# Fitting a nanobody to the loops and helices of a bacterial enzyme

A surface rich in proline, glycine and isoleucine poses a mixed chemical problem. A binder has to cover nonpolar side chains, find hydrogen-bond partners for exposed backbone and accommodate the charges nearby. The site studied here, on bacterial 2-C-methyl-D-erythritol 2,4-cyclodiphosphate synthase, spread these features across loops and helices.

Target sequence: MKDIRTGLGYDLHRLEAGRPFILGGIHIPADFGPVGYSDGDALIHAICDAMIGALSLGDIGQHFPDTDPEFKGINSMILLEKTMNLVRKHGYSINNIDSTVILESPRISPYMDPIKESLAGVLGIPADRISVKATTNERVDATGEGRAIAVYTSILLIK

Starting nanobody (VHH): QVQLQESGGGLEQPGGSLRLSCATSGVIFSLYDMGWYRQAPGKQRELVATFLTTGSTAYADFVEGRFTISRDNAKNTVYLQMNGLRPEDTAVYYCHASNIPRYIEDLQDYWGQGTQVTVSS

Computed backbone of the complex, before any changes:
Amino acid sequence: MKDIRTGLGYDLHRLEAGRPFILGGIHIPADFGPVGYSDGDALIHAICDAMIGALSLGDIGQHFPDTDPEFKGINSMILLEKTMNLVRKHGYSINNIDSTVILESPRISPYMDPIKESLAGVLGIPADRISVKATTNERVDATGEGRAIAVYTSILLIK
Amino acid sequence: QVQLQESGGGLEQPGGSLRLSCATSGVIFSLYDMGWYRQAPGKQRELVATFLTTGSTAYADFVEGRFTISRDNAKNTVYLQMNGLRPEDTAVYYCHASNIPRYIEDLQDYWGQGTQVTVSS
């Protein structure tokens, strides 16, 4: 019988003018982007958070603290690669990933396939094991007012 | 310094074809995600197609299989083959290049000046 673990990840970033918009390792041209200690890639951060949580090893902030200069401004694809190495080190592989991106603007639906391919390449799994969905927040709260991006991620690890 | 120069735009009939080219210089071309965007009067710039450094391509839904993005690394050039042209394809088409570095502070992206595509009604 396989050992199965679920993980849940969450991340939210404020959006500010003049910052690059990075999501799923893709630069999406926009006049604003997420604020973060790293590059602010909320999708990758939520996925890392889910992976770490599924291993019962805490959260993304414990593994990539914003007090460590190595991670200042870092490309989050590098954090994803490090987290995948941790998953492998514990003997697990990824069965599937399901993410919901809550965002008013920019429109990200055309980038969903590039995003899934980008993630699949780093994680070493087929793109059809990765689901990325987008929705607005019905103009409620910071995300609904266009001032933040939020991501929820569910993951299933198998051993 | 990086330069992107689009060409191949023009006037065409519905159902016709055009091939857009974007010649690049001043970069290691193979390290850049390349894309085509378009902007019609009074509308926001929107993605048409992208070609990632991984070899993956993607297209906006409105393309409906009519356009093909390709790249020629020997010529440092990205192309957009546009078939089955429609009046709603009328826009200025822009080439875009982006390389996401190890640290976000070093990120630079580049736009060409654009080439006009006009499809008569």
């Amino acid at each position: 019988m396989k050992d199965i673990r679920t993980g849940l990840g969450y991340d939210l970033h404020r959006l500010e003018a003049g910052r690059p918009f990075i999501l799923g390792g893709i630069h999406i041209p926009a006049d604003f982007g997420p604020v973060g200690y790293s590059d602010g890639d909320a999708l990758i951060h939520a996925i890392c958070d889910a992976m770490i949580g599924a291993l019962s090893l805490g959260d993304i902030g414990q593994h990539f603290p914003d007090t460590d200069p190595e991670f200042k401004g870092i490309n989050s694809m590098i954090l994803l690669e490090k987290t995948m190495n941790l998953v492998r080190k514990h003997g697990y592989s990824i069965n599937n990933i399901d993410s919901t991106v809550i965002l008013e603007s920019p429109r990200i639906s055309p980038y969903m396939d590039p995003i899934k391919e980008s993630l699949a390449g780093v994680l070493g799994i087929p793109a059809d094991r990765i689901s990325v969905k987008a929705t607005t927040n019905e103009r409620v709260d910071a995300t609904g007012e266009g001032r933040a991006i939020a991501v929820y991620t569910s993951i299933l690890l198998i051993k | 310094q990086v330069q992107l120069q689009e060409s191949g735009g023009g006037l065409e009939q519905p159902g016709g074809s055009l091939r857009l080219s974007c010649a690049t210089s001043g970069v290691i071309f193979s390290l850049y995600d390349m894309g085509w965007y378009r902007q019609a009067p009074g509308k926001q710039r929107e993605l048409v197609a992208t070609f990632l450094t991984t070899g993956s391509t993607a297209y906006a839904d409105f393309v409906e299989g009519r356009f093909t993005i390709s790249r020629d690394n020997a010529k440092n050039t990205v192309y957009l083959q546009m078939n089955g042209l429609r009046p709603e394809d009328t826009a200025v088409y822009y080439c875009h290049a982006s390389n996401i570095p190890r640290y976000i502070e070093d990120l630079q992206d580049y736009w060409g000046q654009g080439t006009q595509v006009t499809v008569s009604s």

All structures were computed, and each outcome reflects a prediction about the interface rather than a measured affinity. Residues are numbered sequentially along each chain, not by an antibody scheme. Every substitution was made in the nanobody, on the best design so far, called the current lead.

## CDR2 and the contacts around target H27

Introduced into the starting design, T50S and I100L together produced a predicted gain in binding. In CDR3, I100 had rested against target I26 and H27; L100 kept both and also reached I22. Leucine branches farther from the backbone, which may have suited this nonpolar patch. In CDR2, T50 had grazed target P114, whereas S50 made no lasting contact, and binder S56 lost touch with target E117. Neither substitution could be credited alone, and both were carried forward.

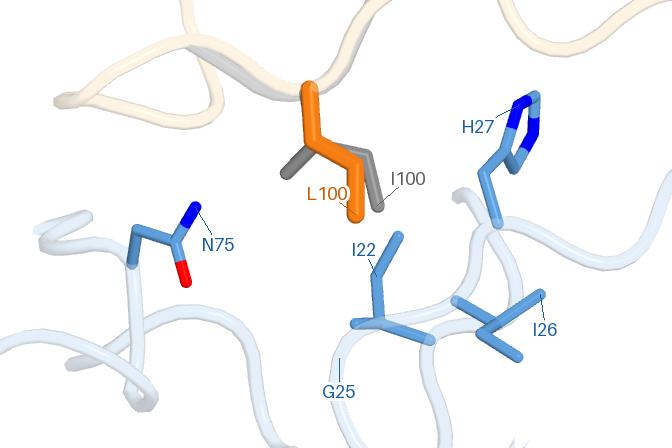
I100L beside target I22, I26 and H27, with the old side chain gray, the new one orange and target residues blue. Dashes in these pictures mark polar contacts in a single prediction; the discussion ignores those that don't recur across predictions.

S56Q was flagged for a predicted loss of affinity and was dropped. In the current lead, S56 of CDR2 lay against target P114. The longer glutamine touched both P114 and E117 on that helix, but binder L52 lost its contact with target I26. The extra reach may have come at a neighbor's expense.

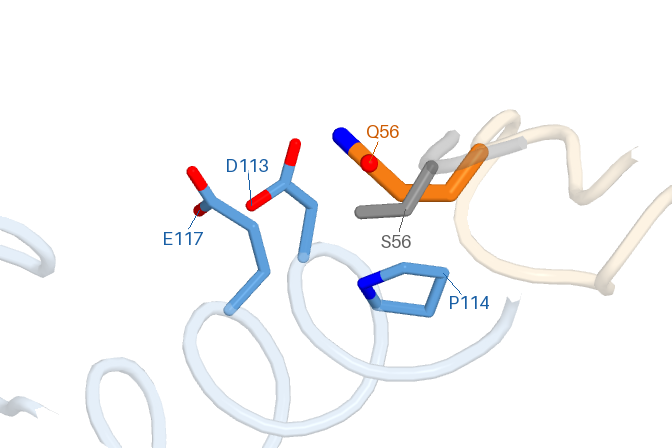
S56Q beside target D113, P114 and E117.

Consider S56G. It was predicted to hurt binding, so serine stayed. Having no side chain, glycine gave up the contact with target P114, and it may also have loosened the CDR2 backbone.

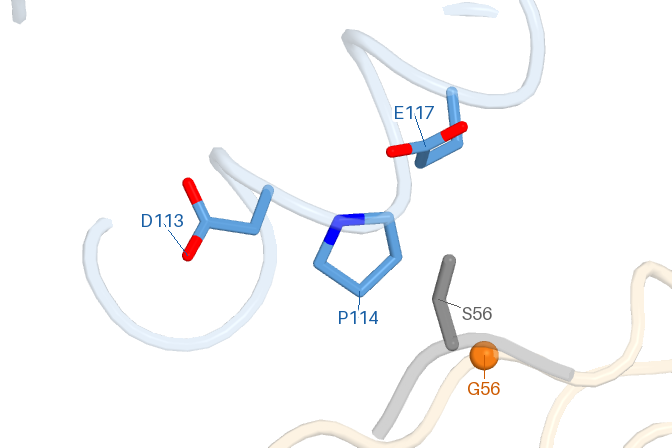
S56G with target D113, P114 and E117.

Placed in the current lead, L107F produced a gain in predicted binding and was kept. Both leucine and phenylalanine at this CDR3 position lay against target P20 and H27. An aromatic face can fit well against proline and histidine rings, although the unchanged partners left that explanation uncertain. Elsewhere, binder Y103 gained contact with target G73.

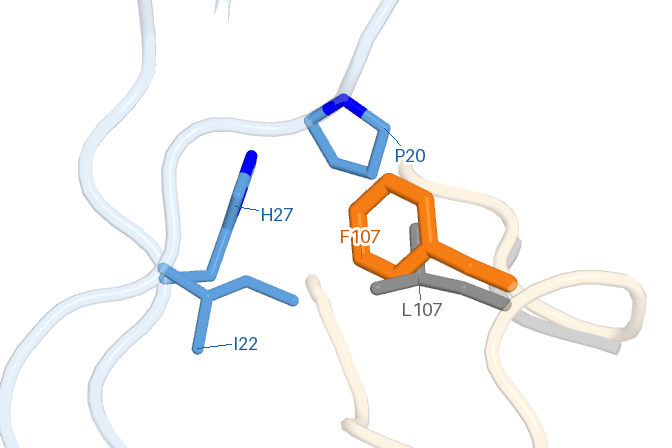
L107F beside target P20, I22 and H27.

## CDR3 along target E70 to I78, and its surroundings

The pair P101Y and R102N was flagged for a large predicted loss of affinity and was discarded. Binder P101 and R102 had both hydrogen-bonded through their backbones to target N75, and R102 had leaned on I78. The variant could not be placed on the target with confidence, so its contacts were unknown. Removing proline's constraint may have disturbed the loop, but the two effects could not be separated.

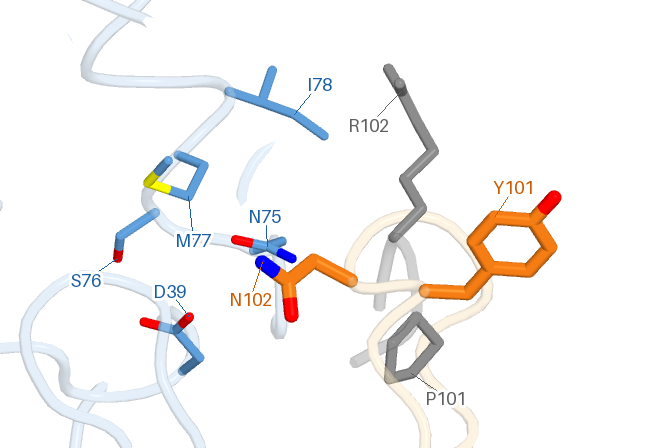
P101Y and R102N, overlaid on the earlier design's pose, near target D39, N75 and I78.

Take S98R with Y103F. Together they were predicted to hurt binding severely, and neither was kept. Binder S98 had only brushed target H27, while Y103 had hydrogen-bonded to the backbone of target E70 and lain against G73 and I74. Arginine added bulk and charge, and phenylalanine removed a hydroxyl. With no reliable model of the complex, neither change could be singled out.

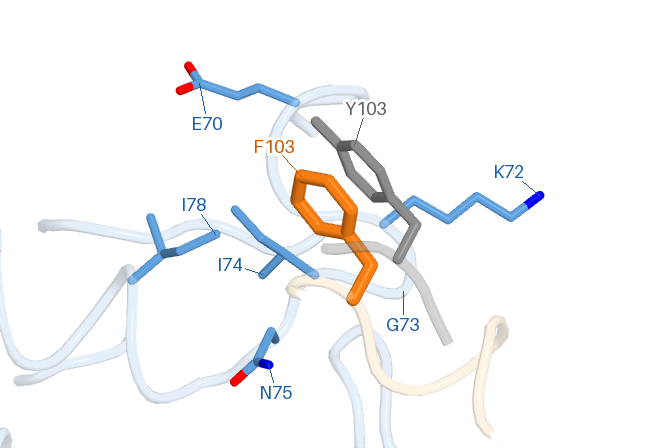
Y103F, overlaid on the earlier design's pose, near target E70, G73 and I74.

Introduced alone, Y103W produced a large loss in predicted binding and was rejected. Tryptophan touched target K72 and I74, but lacked tyrosine's hydrogen bond to E70 and its contact with G73. Binder L52 also parted from target I26, suggesting that the larger ring may have shifted the nanobody's seating.

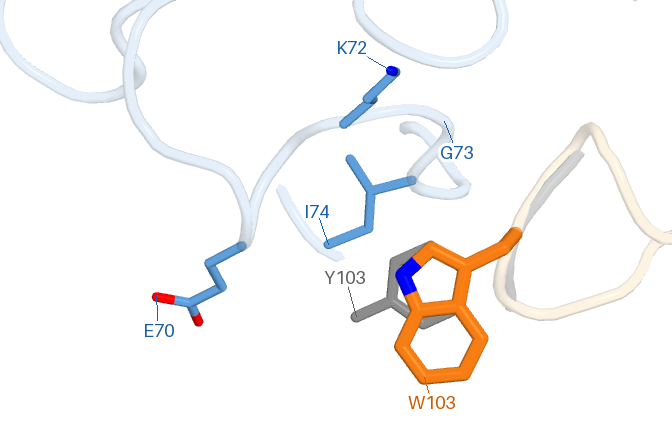
Y103W beside target E70, K72, G73 and I74.

For S56A with F107L, the prediction flagged weaker binding, and the current lead stood. Alanine still touched target P114, and leucine still met P20 and H27, but binder L100 lost its contact with target H27. Keeping the same partners at the substituted positions thus did not preserve the whole interface. Either substitution could have been responsible.

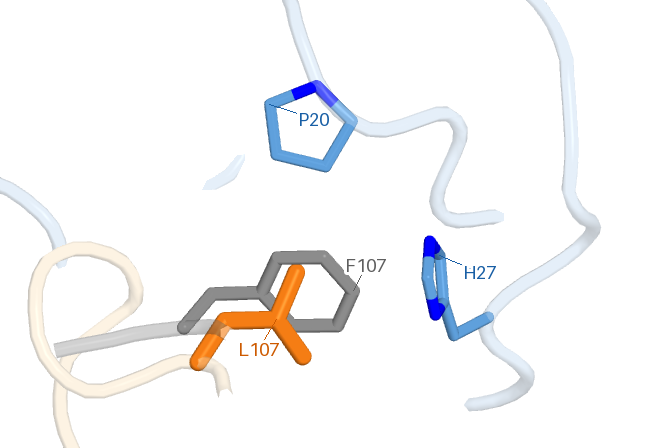
F107L beside target P20 and H27.

Now consider Y103S. It left predicted binding about the same and was not adopted. Serine only grazed target K72 and G73, giving up the hydrogen bond to E70 and the contact with I74. Meanwhile, binder E105 formed a salt bridge with target K72, which may have compensated. The position tolerated this small residue much better than tryptophan.

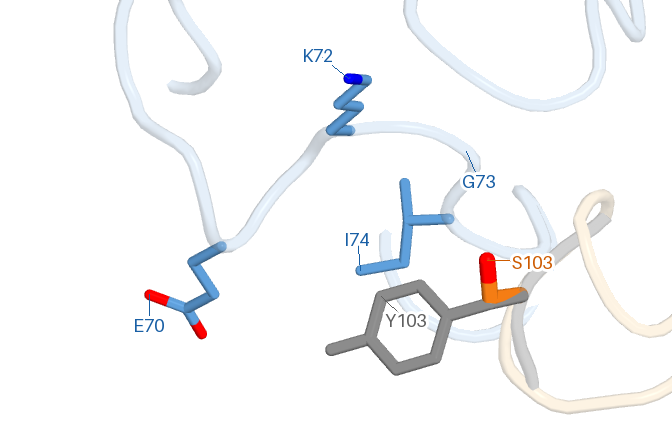
Y103S with target E70, K72, G73 and I74.

## CDR2 against the helical face

Built into the current lead, L52F produced a predicted gain in binding and was carried forward. Leucine had spanned target I26, in a loop, and P114, in a helix. Phenylalanine held both and added target Y111. The larger aromatic side chain probably filled this nonpolar junction more completely.

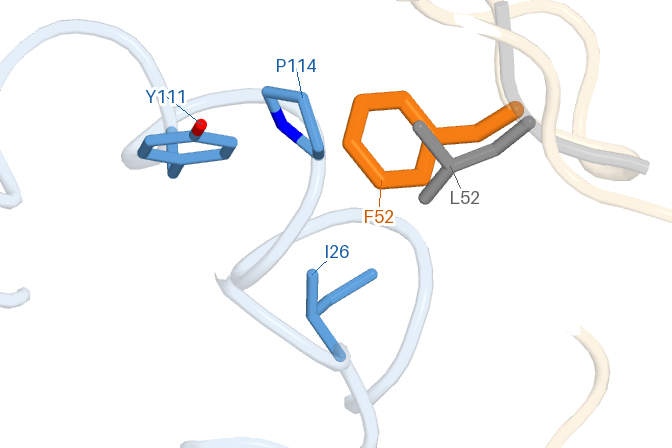
L52F among target I26, Y111 and P114.

T54K with Y103F registered as roughly neutral for predicted affinity, and neither was retained. In CDR2, lysine rested against target E117, which threonine had scarcely reached, and binder S56 gained a hydrogen bond to the same glutamate. Binder Y103 touched only target I74 in this lead, whereas F103 touched G73 as well. This tolerance cast suspicion on S98R in the earlier pair, though the lead and the accompanying substitution both differed.

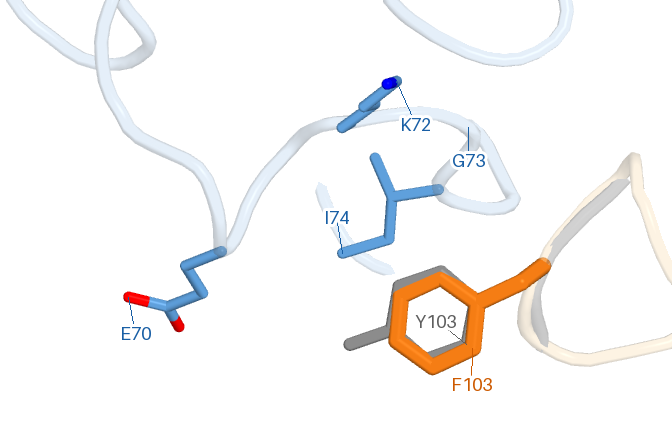
Y103F beside target E70, K72, G73 and I74.

## The patch around target P20

Turn to F107V. It was predicted to weaken binding, so phenylalanine remained. The short, branched valine lost target P20 and only skimmed H27, and binder H96 came away from target P29. New polar contacts, a hydrogen bond from binder S98 to target H27 and a salt bridge from binder R102 to target E70, apparently did not make up for the lost packing.

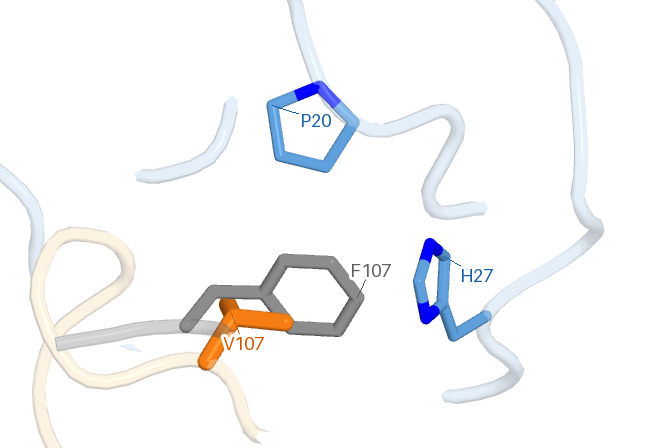
F107V beside target P20 and H27.

Introduced together, S56Y and I104R produced a large predicted loss in binding and were discarded. Binder I104 had nestled among target P20, I22, D39 and G73. Arginine kept the contact and backbone hydrogen bond with G73 and added bonds to the backbone of target G36 and S38, but it left the nonpolar patch and approached the like charge of target R19. Binder Y56 hydrogen-bonded to target E117 but lost P114, and binder A58 lost target Y111. Repulsion and poorer packing at 104 offered a plausible explanation, although I104R was never tested alone.

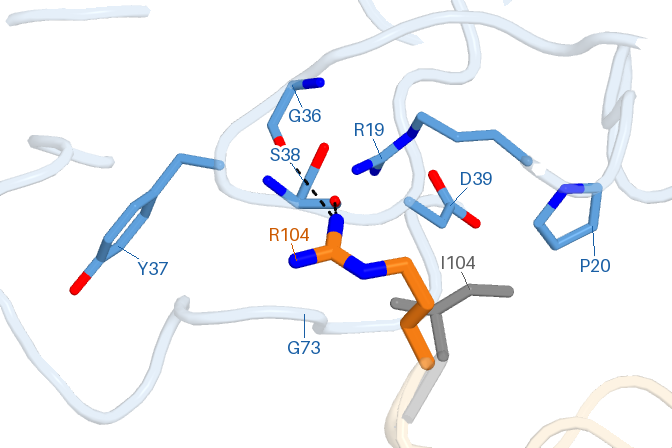
I104R among target R19, P20, G36, S38, D39 and G73.

## CDR3 facing target N75 and H27

R102T was marked as making little difference to predicted affinity, and arginine stayed. Threonine preserved both the backbone-to-backbone hydrogen bond with target N75 and the contact with I78. A main-chain bond needs no particular side chain, which probably explained why arginine's length and charge could be spared.

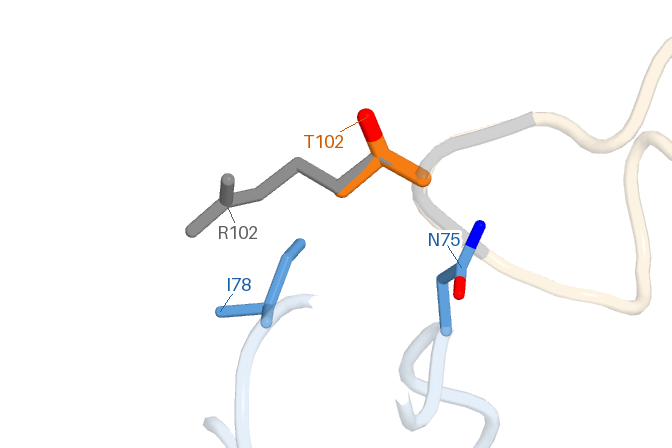
R102T beside target N75 and I78.

Consider H96W, at the base of CDR3. It left predicted binding essentially unchanged and was not kept. Histidine had touched target P29; tryptophan reached H27 too, and binder S98 gained packing and a hydrogen bond with that same target histidine. The contacts did not explain why these additions brought no benefit.

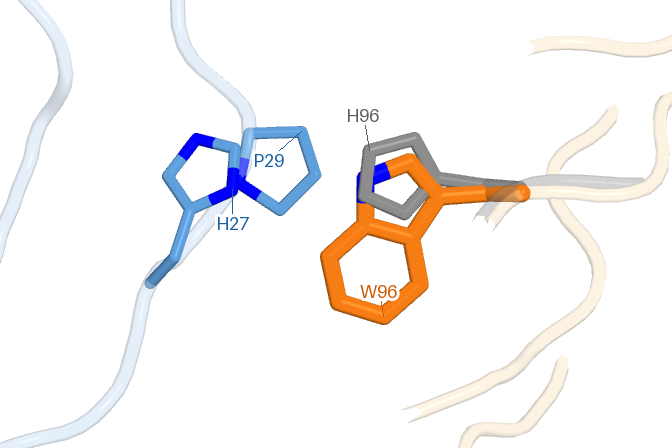
H96W beside target H27 and P29.

Made alone in the current lead, F107L produced no net change in predicted binding, and F107 was retained. Leucine still met target P20 and H27. Binder L100 exchanged target I26 and H27 for packing and a backbone hydrogen bond with N75, while binder S98 bonded to target H27. Phenylalanine's earlier advantage may therefore have depended on the surrounding design, which by now included F52.

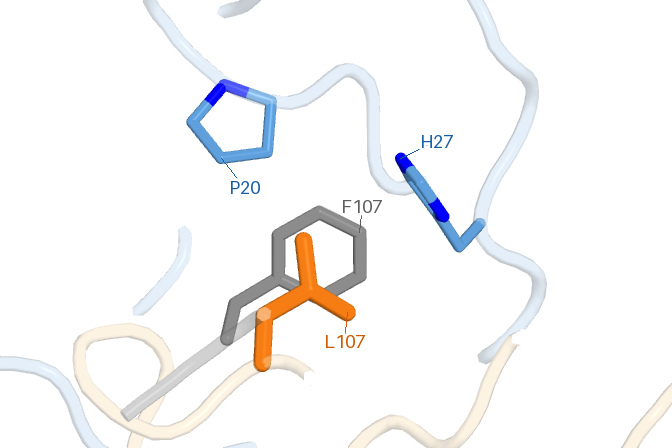
F107L with target P20 and H27.

The reversion L100I registered as about neutral for predicted affinity, so leucine stayed. Both isomers covered target I22, G25, I26 and H27. Isoleucine added a backbone hydrogen bond to target N75, and binder S98 settled against target H27. In this setting either shape served, a further reason not to attribute the first gain to I100L alone.

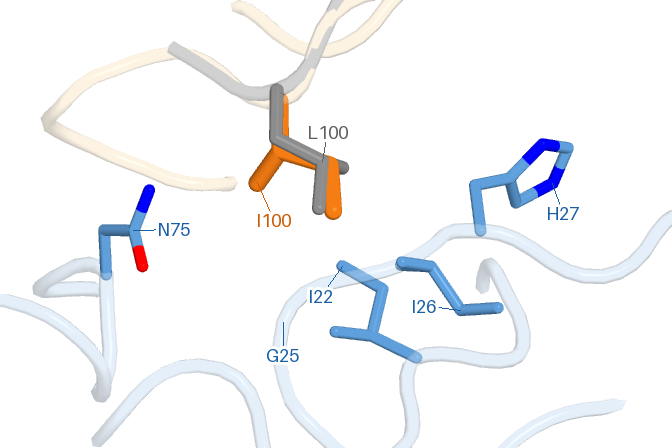
L100I among target I22, G25, I26, H27 and N75.

Take R102Y with D109S. The pair did not appreciably change predicted binding and was not adopted. Tyrosine kept the backbone bond with target N75 and the contact with I78, and also reached I74. Serine at 109 hardly met target H27, where aspartate had rested, but binder S98 gained a hydrogen bond there. The substitutions may have been individually neutral or may have offset each other.

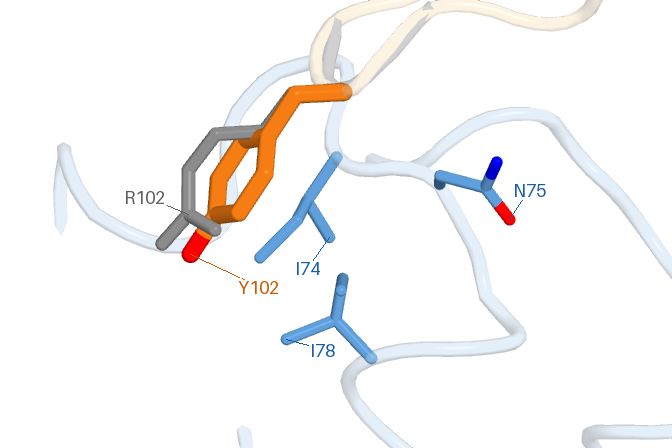
R102Y beside target I74, N75 and I78.

## The whole interface

The best design overall carried T50S, L52F, I100L and L107F. It was predicted to bind far better than the starting nanobody, and its interface was modelled with confidence.

Final sequence: QVQLQESGGGLEQPGGSLRLSCATSGVIFSLYDMGWYRQAPGKQRELVASFFTTGSTAYADFVEGRFTISRDNAKNTVYLQMNGLRPEDTAVYYCHASNLPRYIEDFQDYWGQGTQVTVSS

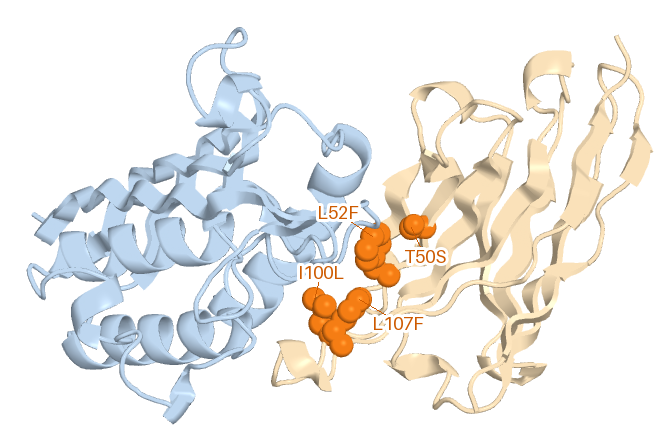
The final complex, with the target pale blue, the binder pale orange and side chains that differ from the start as orange spheres.

The nanobody's framework supplied contacts that were never varied. Binder Y37 and W111 lay against target P29, with Y37 also hydrogen-bonding to target Y111. Binder L47 covered target P110 and Y111, and binder D61 formed a salt bridge with target R107.

In the CDRs, the predictions favored nonpolar side chains sized to the target's proline and isoleucine patches. That meant phenylalanine at binder position 52, spanning target I26, Y111 and P114, and leucine or isoleucine at 100, along target I22 to H27. Position 107 needed enough reach to meet target P20 and H27, which phenylalanine provided and leucine matched only in the final background. Isoleucine at 104 appeared worth preserving, as did the CDR3 backbone bonds to target G73 and N75. Serine remained the preferred residue at 56, while 102 accepted varied side chains in variants that kept its backbone bond.

The predictions disfavored tryptophan at binder position 103, valine at 107, and glycine or glutamine at 56. On the less certain evidence of paired substitutions, they also argued against arginine at 98 or 104 and against replacing P101. Added hydrogen bonds and salt bridges were no dependable substitute for close nonpolar packing.